A phenylalanine at the end of a helix, flanked by an arginine and an aspartate, marks this site on the target, a deoxyribonuclease from a jawed vertebrate. The starting design was a helical minibinder of 75 residues. Nothing here was made or assayed, and all structures and outcomes were computed.

Target sequence: ARPPKRFRDARCWVTGFRICSFNVQSFGETKAANQEVMSFLVKILSRCDICLVMEVRDLKILLLSDPTVISNLSLSLSLWHRFDRKHQYVYTASERLGHSSYREQYVFIYRSDVVTVEASYQYREGESETLFTRPPLVVRFHSPRTAIKRFVLICQHTAPGLAVKEIDHLFDVFVEVRTAWDTEDIMLLGDFNAGCRYVPAGAWDGIRLRRHPGFRWLIRDSEDTTVRAHTHCAYDRIVVHGHSLSSAIVPGSAKCFDFKTRFNLTEAEVIE

Starting binder: GPVRLSANELRELENLTPAERARYLRALDQQADDFHRRVRERGLEGMDRDVLFDMFFQEMLQAIKDFLAQLRREN

Folding the sequences together gives this model.
Amino acid sequence: ARPPKRFRDARCWVTGFRICSFNVQSFGETKAANQEVMSFLVKILSRCDICLVMEVRDLKILLLSDPTVISNLSLSLSLWHRFDRKHQYVYTASERLGHSSYREQYVFIYRSDVVTVEASYQYREGESETLFTRPPLVVRFHSPRTAIKRFVLICQHTAPGLAVKEIDHLFDVFVEVRTAWDTEDIMLLGDFNAGCRYVPAGAWDGIRLRRHPGFRWLIRDSEDTTVRAHTHCAYDRIVVHGHSLSSAIVPGSAKCFDFKTRFNLTEAEVIE
Amino acid sequence: GPVRLSANELRELENLTPAERARYLRALDQQADDFHRRVRERGLEGMDRDVLFDMFFQEMLQAIKDFLAQLRREN
């Protein structure tokens, strides 16, 4: 596979801790069996200290939770570790989520020598409620290298037709996490489908996550997170809460990269 | 064409005994050490890292295939 050209951007030197999100676009058995795709994916992931990976739908995802079982992703990360020799990469993943036979998992891949997972849980809805197609995975990280040592990531891949409703419901998840973990330092990220036809301009007034003044949206509405030449849509978002976390974000560091392989990486840097 | 592991080869790796897995990991470590040594000896540390990784990845996959072939000969 031909390497991406993202490393040729000379506009700024970025040396800090990086949190990323990346939609692998229907990652199932076919893509998982393709070692060229996997080597390319590892090159992208190696940019990040923590990377949320979305649209992982391989039925063998349970293999990621069993250390005696080999998947192409596990193999590729093992080989990368032996190549790079600087960082160890591990993962934590949600259950398979969705209302139909088509299901996805959220996967956080992270540098275990740099950050650790202190706690995680799968957001649970009430018995009579199905407010999310794919309820968030919530993870609290400890990062001794960064100015802010502890923060929570709440991830979401919305269903496009339900984006307005599901983005709004992320506020409820935030409130639960804030209370349960007694913290203000929370980042919400992922593919929110937060633009164009899925969230029209007039719909924003009804979205509590947007209206509430405690949230800072790092990816602007005008940002193009798609791979299409004729579409300018900011589907992927990074939203921060908490004075300490917000102050620890390197100004101007939140951005996306368009790869020729139709993959977009959205990232933000945390002050070290 | 590029070296690939088949679904069967992945299953063979999954089914390694503990002793075989220890041998596997040592073989990977040895192949990786050899690769890094050759890069140093040939002065290639400045080469594009993506290109070096592609070369490394292909060598490691071949080493895995060779390991599995050796294991089959022993059984």

The first design combined Leu5→Ala and Phe53→Asn. The binder's Leu5 had made a backbone hydrogen bond to target Gln35, while its Phe53, on helix 3, had lain against target Ser39, Lys43, Trp80 and Phe83. Put simply, the pair made the binder stick less tightly in the prediction. The hydrogen bond disappeared, and Asn53 reached only Lys43 and Phe83, probably covering this largely nonpolar patch poorly.

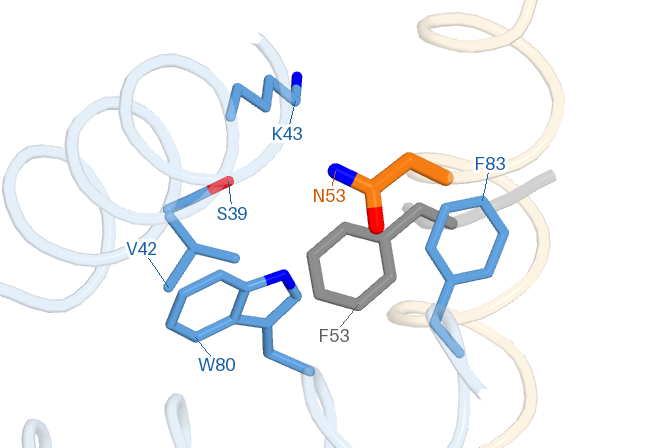
Phe53→Asn near target Lys43, Trp80 and Phe83, with the old side chain gray, the new one orange and target residues blue. Only one of the repeated predictions is pictured each time, with dashes for its possible hydrogen bonds; the text goes by what most predictions agree on, which may be fewer bonds.

Asp50→Tyr and Phe53→Tyr were then made in the starting design, where Asp50 had only grazed target Lys43 and Phe53 had filled the adjoining patch. They were expected to improve binding, and this design became the current lead. Tyr50 rested on Lys43, and Tyr53 retained target Lys43, Trp80 and Phe83. A ring suits the hydrocarbon stem of a lysine, which may explain the gain, though neither substitution was tried alone.

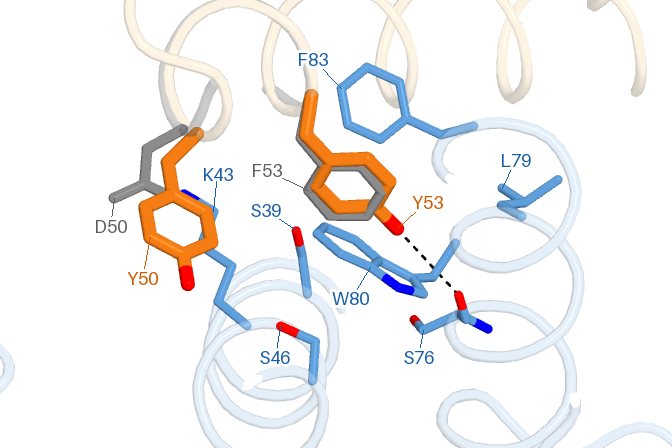
Phe53→Tyr and Asp50→Tyr with target residues including Lys43, Trp80 and Phe83.

Arg21→Trp and Tyr53→Leu replaced a helix 2 residue that skimmed target Ile70 and the ring lying on target Lys43, Trp80 and Phe83. Predicted binding deteriorated versus the current lead. Trp21 settled on Ile70 and Leu53 kept all three partners, although the binder's His36 lost a hydrogen bond to target Arg85. Leucine may have matched the aromatic patch less well than a ring.

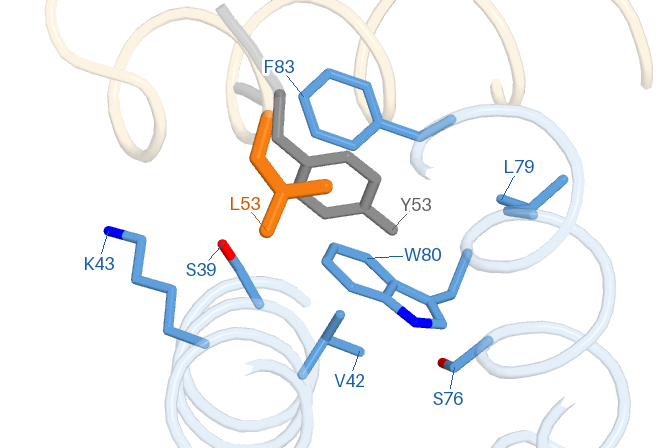
Tyr53→Leu with target Lys43, Trp80 and Phe83.

Leu28→Tyr and Leu61→Val altered a helix 2 leucine resting on target Arg82 and a helix 3 leucine loosely touching target Gln35, Leu75 and Leu79. For this variant, the computed strength of binding shrank sharply. Tyr28 added a hydrogen bond to target Ser78 and contact with Leu79, while Val61 only brushed Leu75. These contacts did not account for so large a drop.

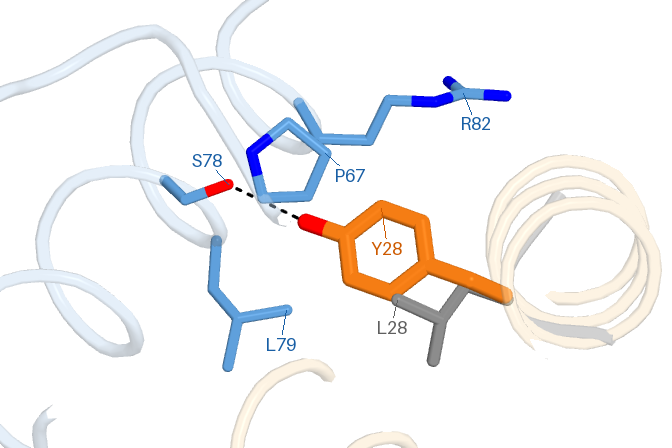
Leu28→Tyr near target Ser78, Leu79 and Arg82, with the old binder overlaid on the new pose.

Asp33→Ser and Asp54→Ala changed residues that had formed salt bridges with target Arg85 and Lys43, respectively. The complex was predicted to form less readily. Neither new residue held a steady contact, and the binder's Arg40 ended up near the like-charged Arg85. Removing two acids from a positively charged surface was the likely cost.

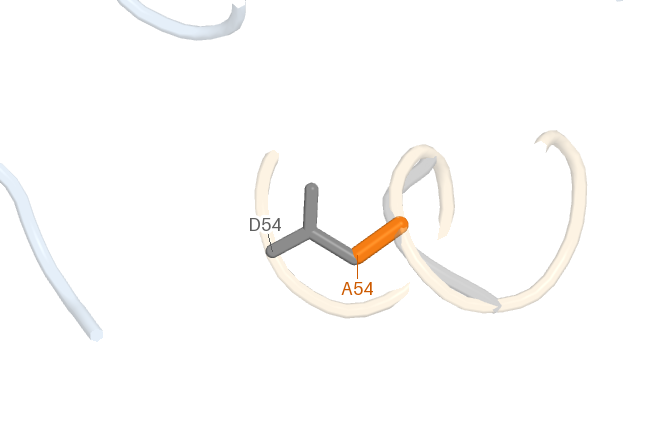
Asp54→Ala with the old binder overlaid on the new pose and no target residue near enough to draw.

Leu25→Asp and Tyr53→Phe came next. Leu25, on helix 2, had scarcely reached target Arg82, and Tyr53 had covered target Lys43, Trp80 and Phe83. Introducing the pair raised predicted binding, and this became the current lead, with Tyr50 carried along. Asp25 formed a salt bridge with Arg82, and the restored Phe53 also touched target Ser39 and Val42. Better charge pairing, a snugger ring or both presumably outweighed two hydrogen bonds lost by the binder's His36.

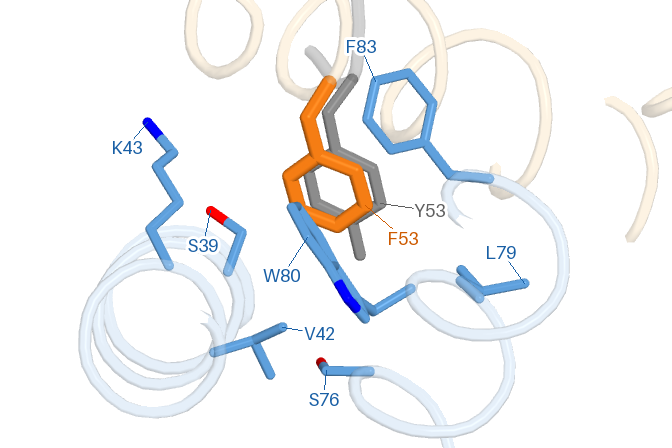
Tyr53→Phe with target Ser39, Val42, Lys43, Trp80 and Phe83.

Arg4→Pro and Leu28→Phe replaced a loop residue paired with target Glu36 and the leucine on target Arg82. The modelled binder stuck less tightly. Phe28 stayed on Arg82, but the Glu36 salt bridge vanished, as did the backbone hydrogen bond from the binder's Leu5 to target Gln35. Proline, uncharged and rigid, may have loosened the loop's hold.

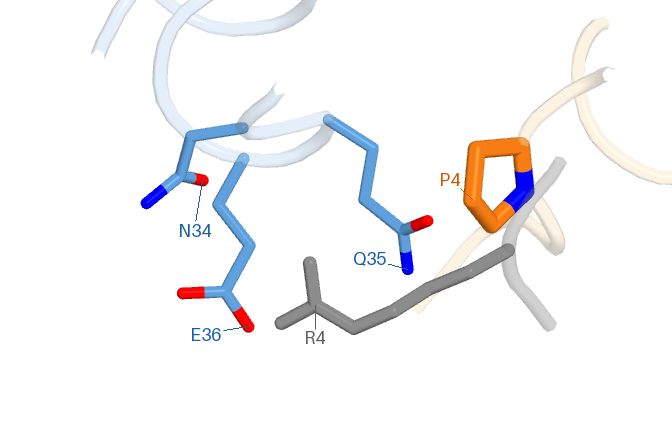
Arg4→Pro beside target Asn34, Gln35 and Glu36.

Arg4→Glu and Arg49→Tyr changed the partners of target Glu36 and Asp84, with Arg49, on helix 3, also having sat near the like-charged target Lys86. They were expected to weaken binding. Glu4 merely grazed target Gln35, while Tyr49 hydrogen-bonded to Asp84 and leaned on target Trp80 and Phe83. Those gains apparently did not repay two lost salt bridges.

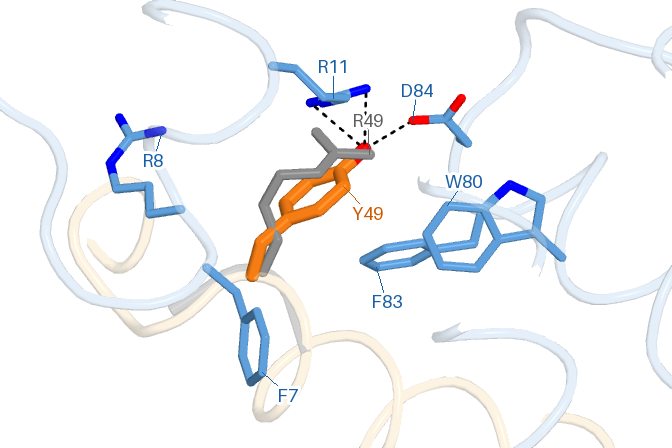
Arg49→Tyr with target residues including Trp80, Phe83 and Asp84.

Phe35→Tyr and Tyr50→Glu altered binder rings that lay on target Phe83 and Lys43, respectively. Computed binding fell far below that of the current lead. Both new residues kept those partners, so the contacts explained little. Glu50 made no salt bridge with Lys43, and either the loss of its ring or a poorly accommodated hydroxyl on Tyr35 could have contributed.

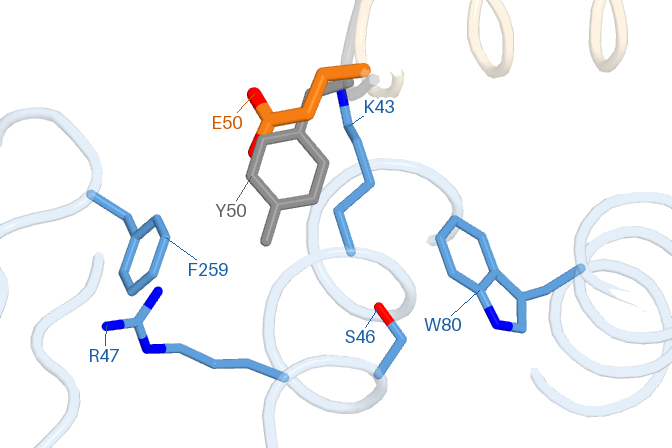
Tyr50→Glu near target Lys43, Ser46, Arg47 and Trp80.

Leu10→Tyr and Met60→Tyr enlarged a helix 1 residue lightly touching target Gln35, Ile70, Asn72 and Leu75, and a helix 3 residue resting on target Leu79. The predicted strength of binding dropped steeply. Tyr10 hydrogen-bonded to Gln35 and Tyr60 to target Arg82, but the binder shifted and lost contacts with target Val69 and Ser76. The rings may have been too bulky for the earlier fit.

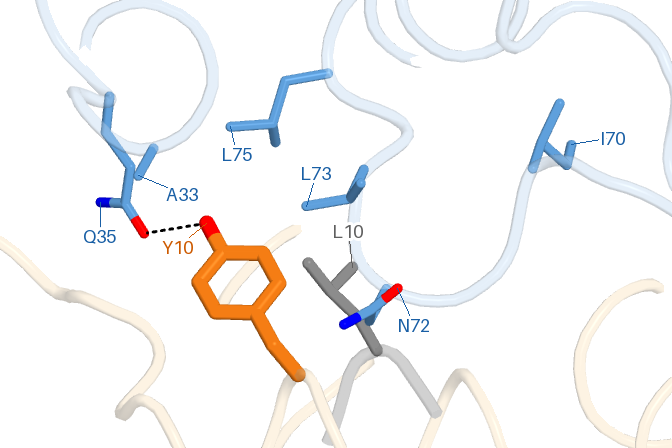
Leu10→Tyr with target residues including Gln35, Ile70, Asn72 and Leu75.

Leu10→Gln and Phe53→Arg replaced the same lightly engaged leucine and the ring spanning the patch from target Ser39 to Phe83. The complex was predicted to form far less readily. No reliable binding position emerged, so new contacts could not be assigned. A positive charge in a nonpolar patch beside target Lys43 was a plausible cause, though Gln10 might also have disturbed the binder's own packing.

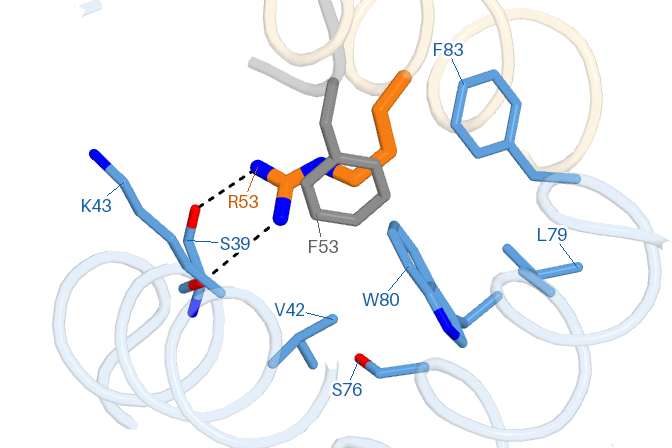
Phe53→Arg with target Ser39, Val42, Lys43, Trp80 and Phe83.

Ala32→Met and Leu52→Phe changed a helix 2 residue just within reach of target Arg82 and Arg85, and a helix 3 residue lying on target Phe83. Introducing them greatly lowered modelled binding. Met32 met Arg82 and Phe52 kept Phe83, but the binder's Phe35 lost its contact with Phe83, and its His36 lost a hydrogen bond to that residue's backbone. The added bulk probably crowded these neighbors away.

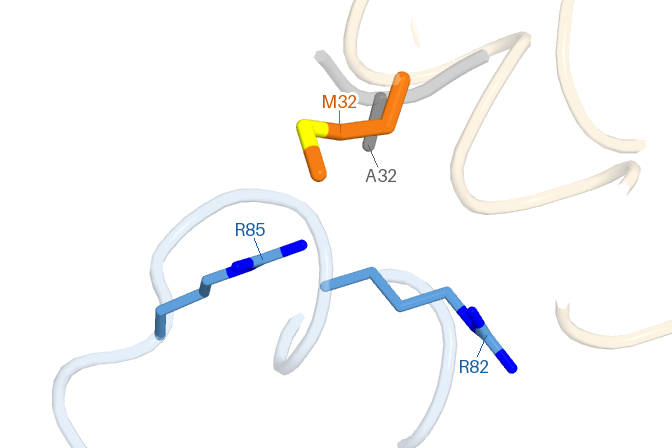
Ala32→Met beside target Arg82 and Arg85.

Asp29→Trp and Phe56→Gln replaced a helix 2 acid paired with target Arg82 and a helix 3 ring touching target Leu79, Arg82 and Phe83. The binder stuck much less tightly in the prediction. Trp29 spread over target Leu75, Ser78 and Arg82, Gln56 kept only Leu79 and Phe83, and the binder moved. Its Asp25 also let go of Arg82, although its Asp33 stepped in. Losing both an acid and a ring around that arginine likely unsettled the interface.

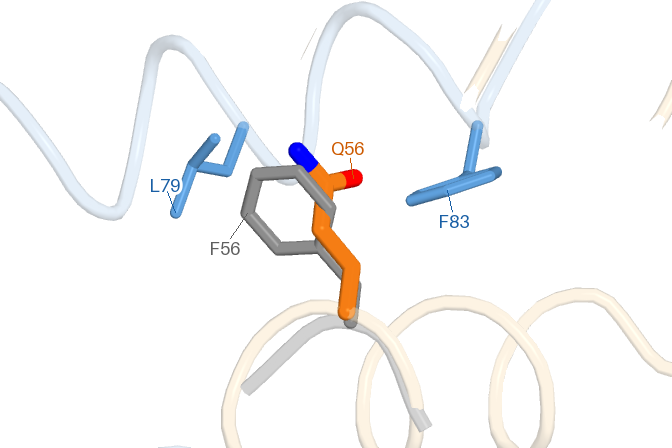
Phe56→Gln beside target Leu79 and Phe83, with the old binder overlaid on the new pose.

Leu28→Phe and Leu52→Asn altered the leucines on target Arg82 and Phe83, respectively. They were expected to weaken binding severely. The binder docked differently, with Phe28 making no lasting contact and Asn52 lying by target Arg18, Cys20 and Lys255. Phe28 had appeared earlier without such a move, so suspicion fell more on the polar Asn52.

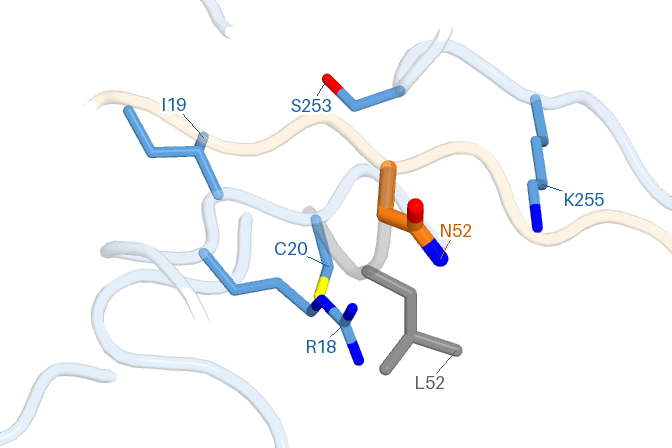
Leu52→Asn near target Arg18, Cys20 and Lys255, with the old binder overlaid on the new pose.

The best design overall was the sixth, which differed from the start by Leu25→Asp and Asp50→Tyr. It was predicted to bind far better than the start, with a confidently modelled interface.

Final binder: GPVRLSANELRELENLTPAERARYDRALDQQADDFHRRVRERGLEGMDRYVLFDMFFQEMLQAIKDFLAQLRREN

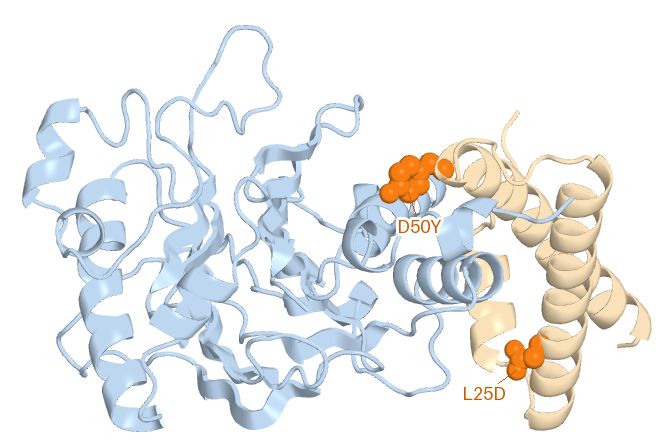
The whole final complex, with the target pale blue, the binder pale orange and side chains that differ from the start as orange spheres.

Since substitutions always came in pairs, the lessons for single positions remained inferences. The predictions favored a close nonpolar fit over target Leu79, Trp80 and Phe83, supplied by the binder's Phe35, Leu52, Phe53, Phe56, Phe57 and Met60, with its His36 bonded to the Phe83 backbone and its Tyr50 on target Lys43. Around this core they favored complementary charges: binder acids at 25 and 29 for target Arg82, at 33 for Arg85 and at 54 for Lys43, and binder arginines at 4 and 49 for target Glu36 and Asp84. They disfavored designs that removed those salt bridges, put strongly polar side chains at binder positions 52, 53 or 56, or added bulk at 10, 28, 32, 52 or 60, even when new contacts appeared.